# Antibody substitutions against an Ig-like domain of VSIG10L2

The antibody covered a patch of strands and adjoining loops on an Ig-like domain of human V-set and immunoglobulin domain-containing protein 10-like 2. This surface combines exposed aromatic side chains, several acidic residues and a glycine-rich loop.

Target: PQLDVAEPRVSVLEGGEAWLECSLRGGTPPAQLLWLGPQQQKVDPGTSGFMLHPEGAQLRLGIYDADPAHHRGTYQCVARNAVGNSSQSVLLE

Starting antibody Fv: VH: QVQLVESGGGLVQPGGSLRLSCAASGLTISDYWMNWVRQAPGKGLEWVSVILKRGGTYYADSVKGRFTISRHNSKNTLYLEMNSLRPEDTAVYYCARLIIDKPTVIDVWGQGTTVTVSS VL: DIQLTQSPSSLSASVGDRVTITCQASQDIQEELNWYQQKPGKAPKLLIYDASNLQTGVPSRFSASGSGTDFTFTISSLQPEDIATYYCQHLFSYPRLRLTFGGGTKVEIK

Predicted structure:
Amino acid sequence: PQLDVAEPRVSVLEGGEAWLECSLRGGTPPAQLLWLGPQQQKVDPGTSGFMLHPEGAQLRLGIYDADPAHHRGTYQCVARNAVGNSSQSVLLE
Amino acid sequence: QVQLVESGGGLVQPGGSLRLSCAASGLTISDYWMNWVRQAPGKGLEWVSVILKRGGTYYADSVKGRFTISRHNSKNTLYLEMNSLRPEDTAVYYCARLIIDKPTVIDVWGQGTTVTVSS
Amino acid sequence: DIQLTQSPSSLSASVGDRVTITCQASQDIQEELNWYQQKPGKAPKLLIYDASNLQTGVPSRFSASGSGTDFTFTISSLQPEDIATYYCQHLFSYPRLRLTFGGGTKVEIK
Repeated sequence: PQLDVAEPRVSVLEGGEAWLECSLRGGTPPAQLLWLGPQQQKVDPGTSGFMLHPEGAQLRLGIYDADPAHHRGTYQCVARNAVGNSSQSVLLE
Repeated sequence: QVQLVESGGGLVQPGGSLRLSCAASGLTISDYWMNWVRQAPGKGLEWVSVILKRGGTYYADSVKGRFTISRHNSKNTLYLEMNSLRPEDTAVYYCARLIIDKPTVIDVWGQGTTVTVSS
Repeated sequence: DIQLTQSPSSLSASVGDRVTITCQASQDIQEELNWYQQKPGKAPKLLIYDASNLQTGVPSRFSASGSGTDFTFTISSLQPEDIATYYCQHLFSYPRLRLTFGGGTKVEIK
């Protein structure tokens, strides 16, 4: 599967909010999207200021109440289907 | 024992102002997303505002620009400053703690304080 | 738009009846829907979180299910102490952060 992220780098002020967006490319075999956080952990909705918003072929990750100690780092969007996995990274600073 | 106690409600004329307080015990309000939720007589629950751990604030469209949520951390007290009050703001106002670290729930409610906006 | 639509707005049932309440979300919220009970004159109380999980201390006659946009809350055998208004609730995050309640379902005993 193939995927795109809207922005490879996203900046947010401490206490602010940010959205990371990941989309499946058109013509891609059906796949499921998920986000991995800065410690390579699967993001669960409603944990540590993270919110997930699926919409069609997109999966948005919202970061609220941004905390440099916990939210700064590299996030990965992963696309997974029966054929295999693929990923793209977004740096949050 | 965790407790939220609201105060400051009363009767006020349209266009008037009022400041509600919510005193917390058994919890530190700056550790949580703290909310105001209101309920007009005979009606359902309506979210009003939230203040996040690091001070970000969000408002329902019906109150945005008129109400201000704030807190005083050393007093462990949440506030709602209400200006340009309208009859439709008449309600019981609840202070509520939102837990966001799975599950995302309101787990503590105060008893409420009543605001009546009437000529 | 961002909303939760709850049905019915009120109902009357006999002690022992099965009661079913529905909540429909305006967008896919996965399993992130909570149910609260508010007895007359009291503040609301959490019953069920994340679509189907009973809060500690809640009687087993209460249950719920659903995912996506369609959710159901059930009292398997209505008791007199279940007279209350029930609300579904979700914290919407997109496009703006909003804590949203359904319109409520008032449950009465015949």

Numbering runs sequentially along each chain rather than by an antibody scheme. Binder residues carry VH or VL, and all others belong to the target. Every structure and binding effect here was computed, not measured.

## CDR-H2 and the region around Tyr64

The first trial changed VH arginine 54 to lysine, and the model predicted better binding. Like arginine, lysine formed a salt bridge with Glu14 and a backbone hydrogen bond to Asp65, but it also packed against Glu14 and Ala66. VH Trp33 gained a hydrogen bond to Asp65. The slimmer cation probably fitted this acidic corner better, and the variant became the best design so far.

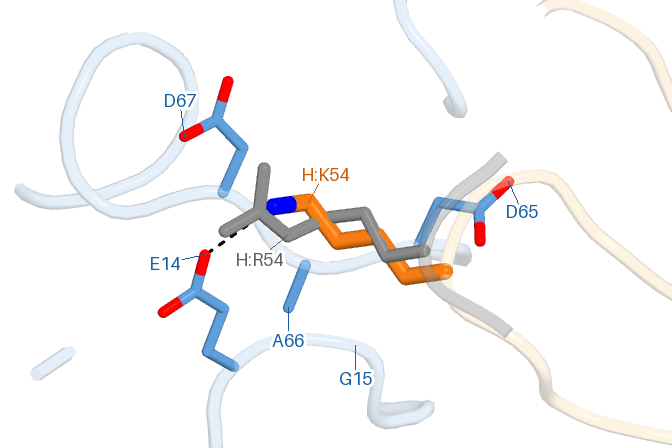
VH arginine 54 to lysine beside Glu14, Asp65 and Asp67, with the old side chain gray, the new one orange and target residues blue. Each close-up shows one of several predicted models, with close polar atoms joined by dashes; only those that persist from model to model count as bonds in the text.

The second trial changed VH leucine 52 to arginine and VL leucine 97 to arginine. Predicted affinity was far lower, and no reliable pose emerged. Both leucines had rested against Tyr64, so long, charged replacements may have disrupted that nonpolar packing.

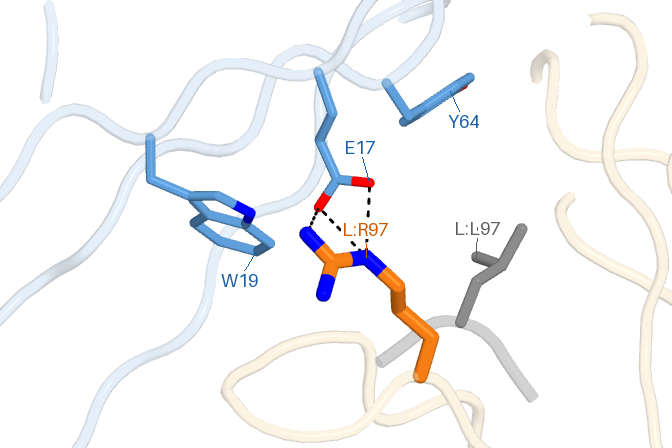
VL leucine 97 to arginine near Glu17, Trp19 and Tyr64.

## CDR-H3, CDR-L1 and the stretch from Pro45 to Pro54

With VH proline 103 to histidine and VL glutamine 30 to leucine, predicted affinity rose. Neither original residue had touched the target consistently. The histidine only grazed Gly46, whereas the leucine settled against the target's Pro45, Leu52 and Pro54. Covering that nonpolar patch plausibly helped, although the trial did not separate the substitutions. Both were carried forward.

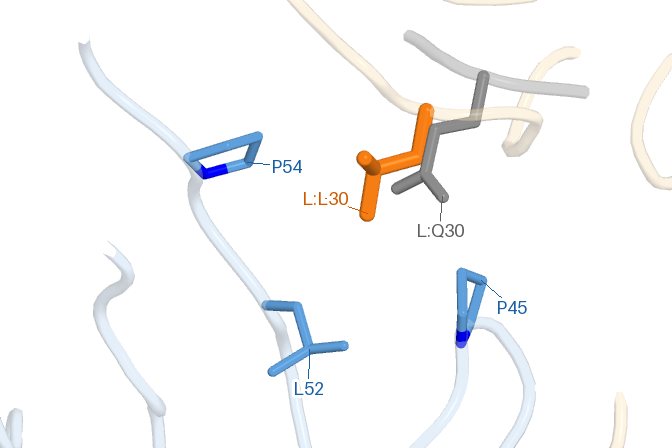
VL glutamine 30 to leucine beside the target's Pro45, Leu52 and Pro54.

## CDR-L3 and its neighbours on the strands

After VH aspartate 101 to glutamine and VL tyrosine 94 to leucine, the model forecast a large loss of affinity. The glutamine kept the backbone pairing with Ser48. The tyrosine had spanned Trp19, His53 and Arg60, but leucine reached only Trp19, suggesting that a broad ring suited this site better.

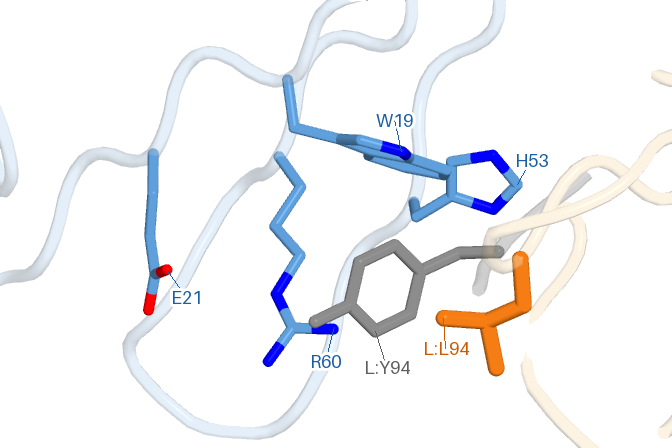
VL tyrosine 94 to leucine near Trp19, His53 and Arg60.

Evaluating VL leucine 97 to asparagine on its own gave much poorer predicted binding, with no dependable pose. Asparagine is close to leucine in size but polar, so the result pointed to a need for nonpolar contact with Tyr64.

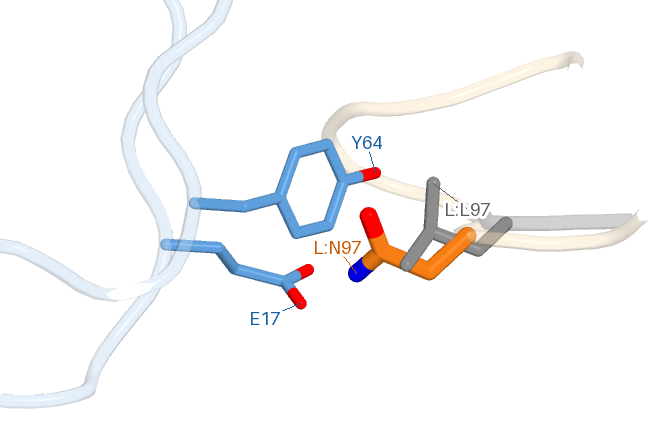
VL leucine 97 to asparagine, laid onto the earlier design's pose near Glu17 and Tyr64.

The next trial combined VH lysine 54 to asparagine with VL leucine 91 to tryptophan, proline 95 to phenylalanine and leucine 97 to isoleucine. Modelled affinity was far below that of the best design so far, and the variant could not be placed confidently. Losing the charge that paired with Glu14 could have contributed, as could crowding large rings into CDR-L3.

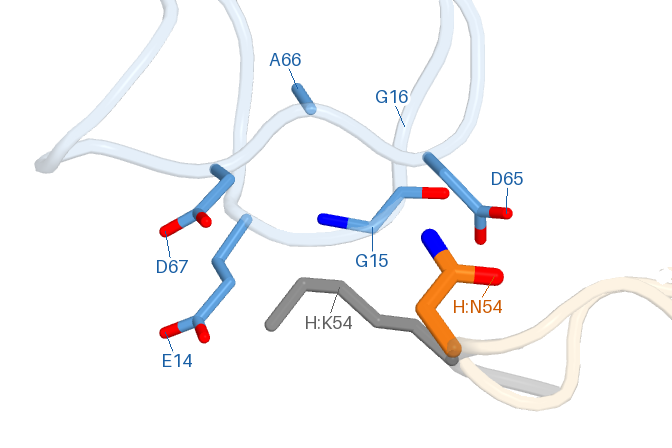
VH lysine 54 to asparagine, laid onto the earlier design's pose near Glu14, Asp65 and Asp67.

## CDR-H3 and CDR-L3 together

With VH isoleucine 99 to serine, isoleucine 100 to serine and aspartate 101 to glutamate, plus VL serine 93 to glycine, computed affinity rose. The isoleucines had made little or no contact, and the serines made no lasting contact. The glutamate gave up the backbone pairing with Ser48. The glycine lost packing on Trp19 and Met51 but kept the backbone hydrogen bond to Tyr64.

These local changes did not explain the gain. Elsewhere, however, VH Lys54 added a salt bridge with Asp67, VH Tyr58 packed on Glu17, and VH Lys102 hydrogen-bonded to the Pro45 backbone. Smaller side chains may have let the loops settle differently. All four substitutions were kept.

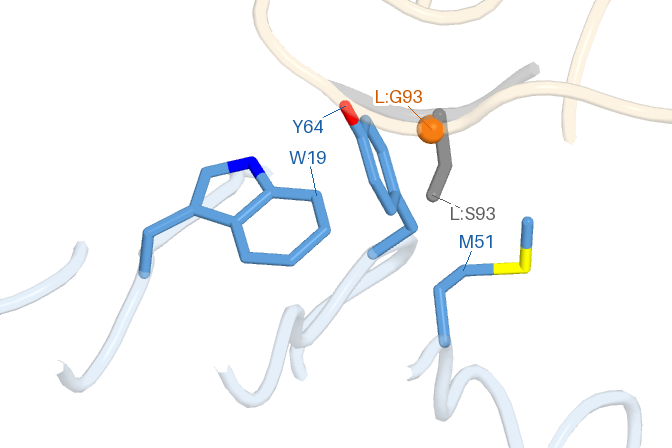
VL serine 93 to glycine near Trp19, Met51 and Tyr64.

After VH threonine 104 to methionine and VL tyrosine 94 to leucine, proline 95 to alanine and leucine 97 to glycine, a large drop in affinity was expected. The methionine engaged Gly46 and Ser48, but VL Leu94 held only His53, and VL positions 95 and 97 made no steady contact. Stripping CDR-L3 of its packing probably outweighed anything gained.

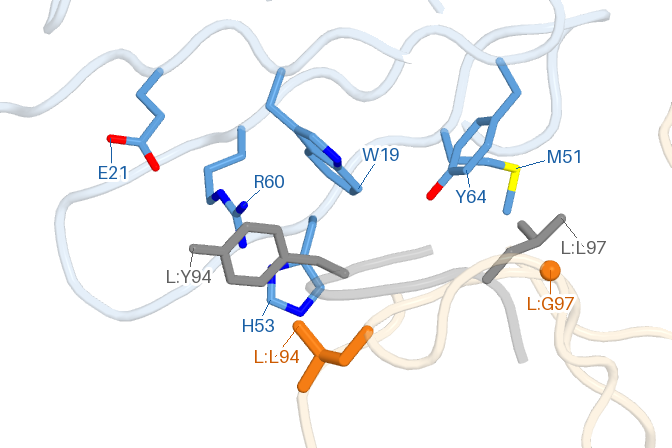
VL tyrosine 94 to leucine and leucine 97 to glycine near Trp19, His53, Arg60 and Tyr64.

## CDR-H2 and the VL loops

The next trial combined VH leucine 52 to lysine with VL aspartate 28 to asparagine, leucine 30 to asparagine and leucine 97 to phenylalanine. The model predicted far weaker binding. The lysine kept leucine's contacts and added hydrogen bonds to the Gly15 and Tyr64 backbones. However, both asparagines merely brushed Pro54, and the phenylalanine packed on Met51 instead of Tyr64. The new hydrogen bonds apparently could not offset the lost packing.

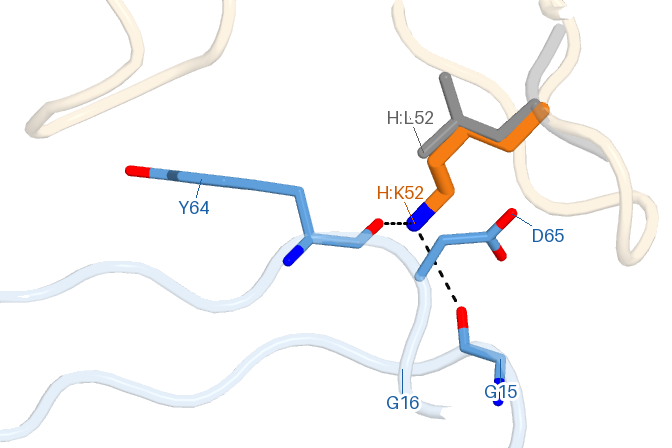
VH leucine 52 to lysine near Gly15, Tyr64 and Asp65.

For VH lysine 53 to asparagine with VL leucine 30 to arginine, predicted affinity was lower. The asparagine preserved the backbone hydrogen bond to Asp65, and the arginine still lay against the target's Leu52 and Pro54. Contacts therefore explained little, though removing a cation near Asp65 or placing one on a nonpolar patch could be costly.

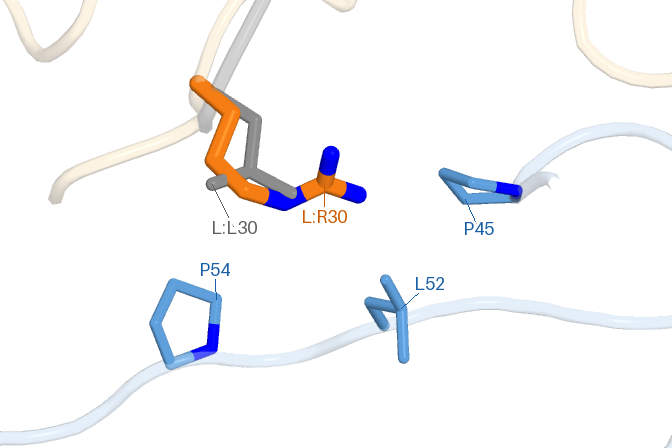
VL leucine 30 to arginine beside the target's Pro45, Leu52 and Pro54.

With VH leucine 52 to tyrosine and lysine 53 to histidine, plus VL tyrosine 94 to asparagine and leucine 97 to phenylalanine, modelled affinity fell sharply. No trustworthy pose remained. The variant removed the ring spanning Trp19, His53 and Arg60 and enlarged both leucines that had touched Tyr64, so several causes were plausible.

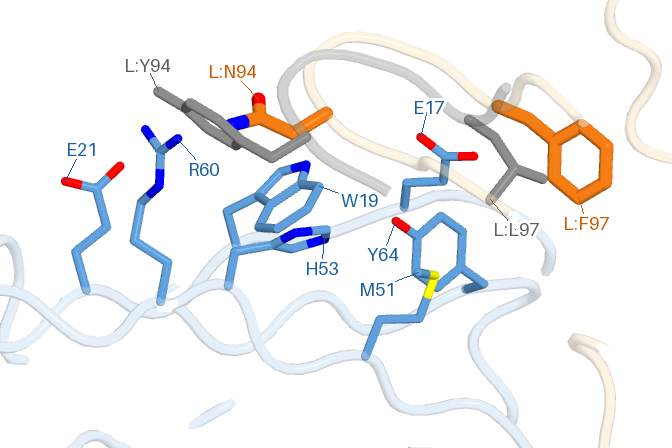
VL tyrosine 94 to asparagine and leucine 97 to phenylalanine near Trp19, His53, Arg60 and Tyr64.

## The glycine-rich loop and the strand face

After VH histidine 103 to methionine and VL leucine 30 to isoleucine, tyrosine 94 to aspartate and leucine 97 to isoleucine, the model forecast a loss of affinity. In the best design so far, the histidine now lay along the loop, hydrogen-bonding to the backbones of Thr47, Gly49 and Phe50. Methionine still packed there but lost those bonds. The aspartate formed a salt bridge with Arg60 while abandoning Trp19. Both isoleucines retained the leucines' contacts, making the other substitutions the likelier causes.

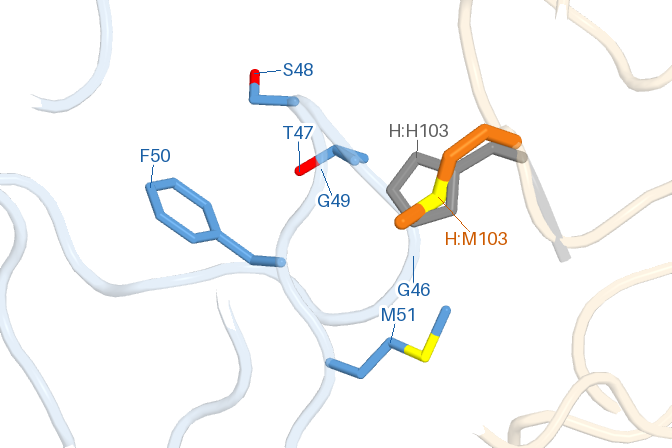
VH histidine 103 to methionine along the target from Gly46 to Met51.

Evaluating VH leucine 52 to phenylalanine and tyrosine 58 to proline with VL leucine 91 to isoleucine and tyrosine 94 to phenylalanine gave much poorer predicted binding. Both VL replacements kept their partners: Met51 for position 91, and Trp19, His53 and Arg60 for position 94. In contrast, VH positions 52, 58 and 33 all lost Tyr64, and the proline also lost the hydrogen bond to Glu17. The damage probably lay in VH.

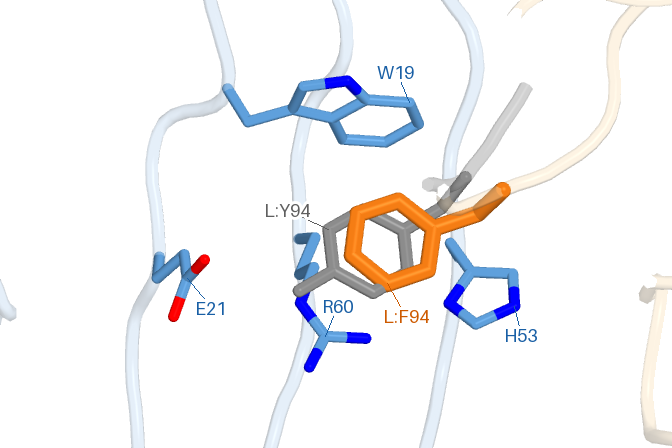
VL tyrosine 94 to phenylalanine near Trp19, His53 and Arg60.

For VH threonine 104 to leucine alone, computed affinity was lower. Leucine packed on Met51, which threonine had only skimmed, but VH Lys54 lost its salt bridge with Asp67 and VH Lys102 its bond to Pro45. The added bulk may have shifted the binder, trading established contacts for new ones.

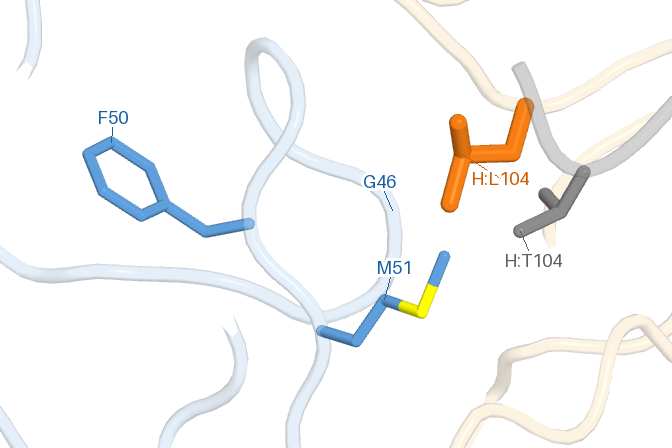
VH threonine 104 to leucine near Gly46, Phe50 and Met51.

## CDR-L1 and CDR-L3

With VL glutamate 32 to aspartate, leucine 91 to asparagine, tyrosine 94 to phenylalanine and arginine 96 to lysine, predicted affinity fell steeply, and the pose became uncertain. The glutamate had packed on Pro45 and the leucine on Met51, while the arginine had scarcely reached Tyr64. Placing a polar amide against Met51 was one possible cause, though no substitution was isolated.

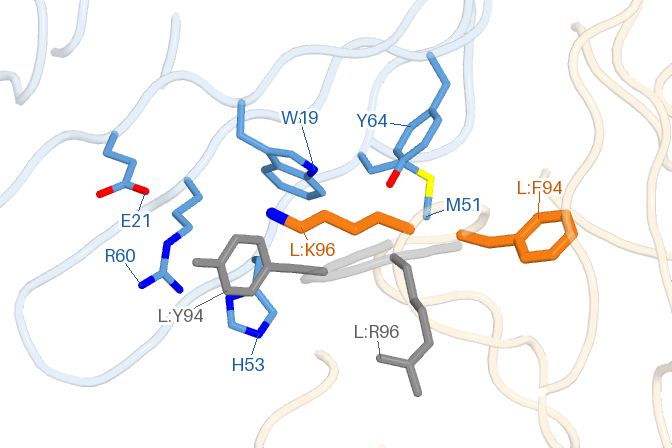
VL tyrosine 94 to phenylalanine and arginine 96 to lysine, laid onto the earlier design's pose near Trp19, His53, Arg60 and Tyr64.

After VL aspartate 28 to tryptophan, expected affinity roughly matched that of the best design so far. Both residues packed on Pro54, and the larger ring found no additional partner. The aspartate was retained.

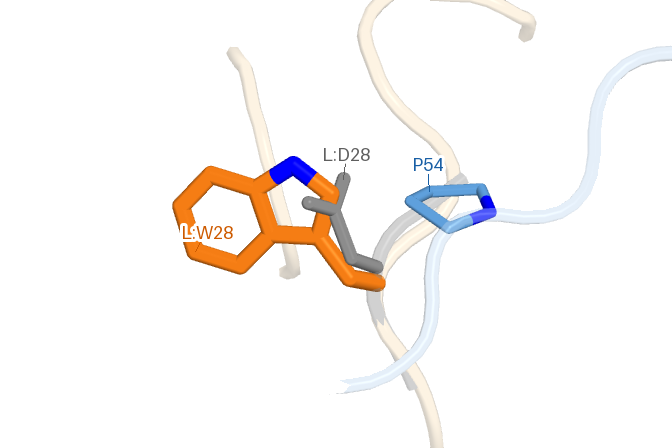
VL aspartate 28 to tryptophan beside Pro54.

## What this target wants from a binder

The best design overall came from the seventh trial, with a confidently modelled interface and far better predicted binding than the start. It carried VH Lys54, Ser99, Ser100, Glu101 and His103, with VL Leu30 and Gly93.

Final design: VH: QVQLVESGGGLVQPGGSLRLSCAASGLTISDYWMNWVRQAPGKGLEWVSVILKKGGTYYADSVKGRFTISRHNSKNTLYLEMNSLRPEDTAVYYCARLSSEKHTVIDVWGQGTTVTVSS VL: DIQLTQSPSSLSASVGDRVTITCQASQDILEELNWYQQKPGKAPKLLIYDASNLQTGVPSRFSASGSGTDFTFTISSLQPEDIATYYCQHLFGYPRLRLTFGGGTKVEIK

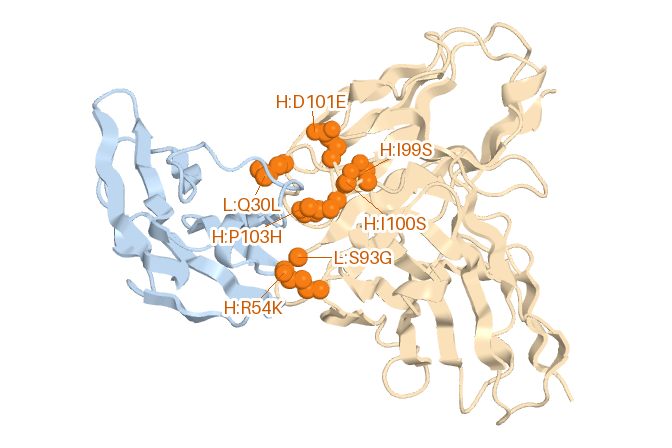
The final complex, with the target pale blue, the binder pale orange and side chains that differ from the start as orange spheres.

The predictions favored nonpolar and aromatic packing around Tyr64, supplied by VL Leu97 and VH Trp33, Leu52 and Tyr58. At VH 54 they preferred lysine to arginine, its charge meeting Glu14 and Asp67. They also favored designs with an aromatic ring at VL 94 across Trp19, His53 and Arg60, leucines at VL 30 and VL 91 against Pro54 and Met51 respectively, and histidine at VH 103 bonding to the glycine-rich loop's backbone. Those preferences were less certain because they came from combined substitutions.

The predictions argued against a polar residue at VL 97 and extra nonpolar bulk at VH 104, and more tentatively against charged or aromatic replacements at VH 52. A large ring at VL 28 brought no clear predicted benefit.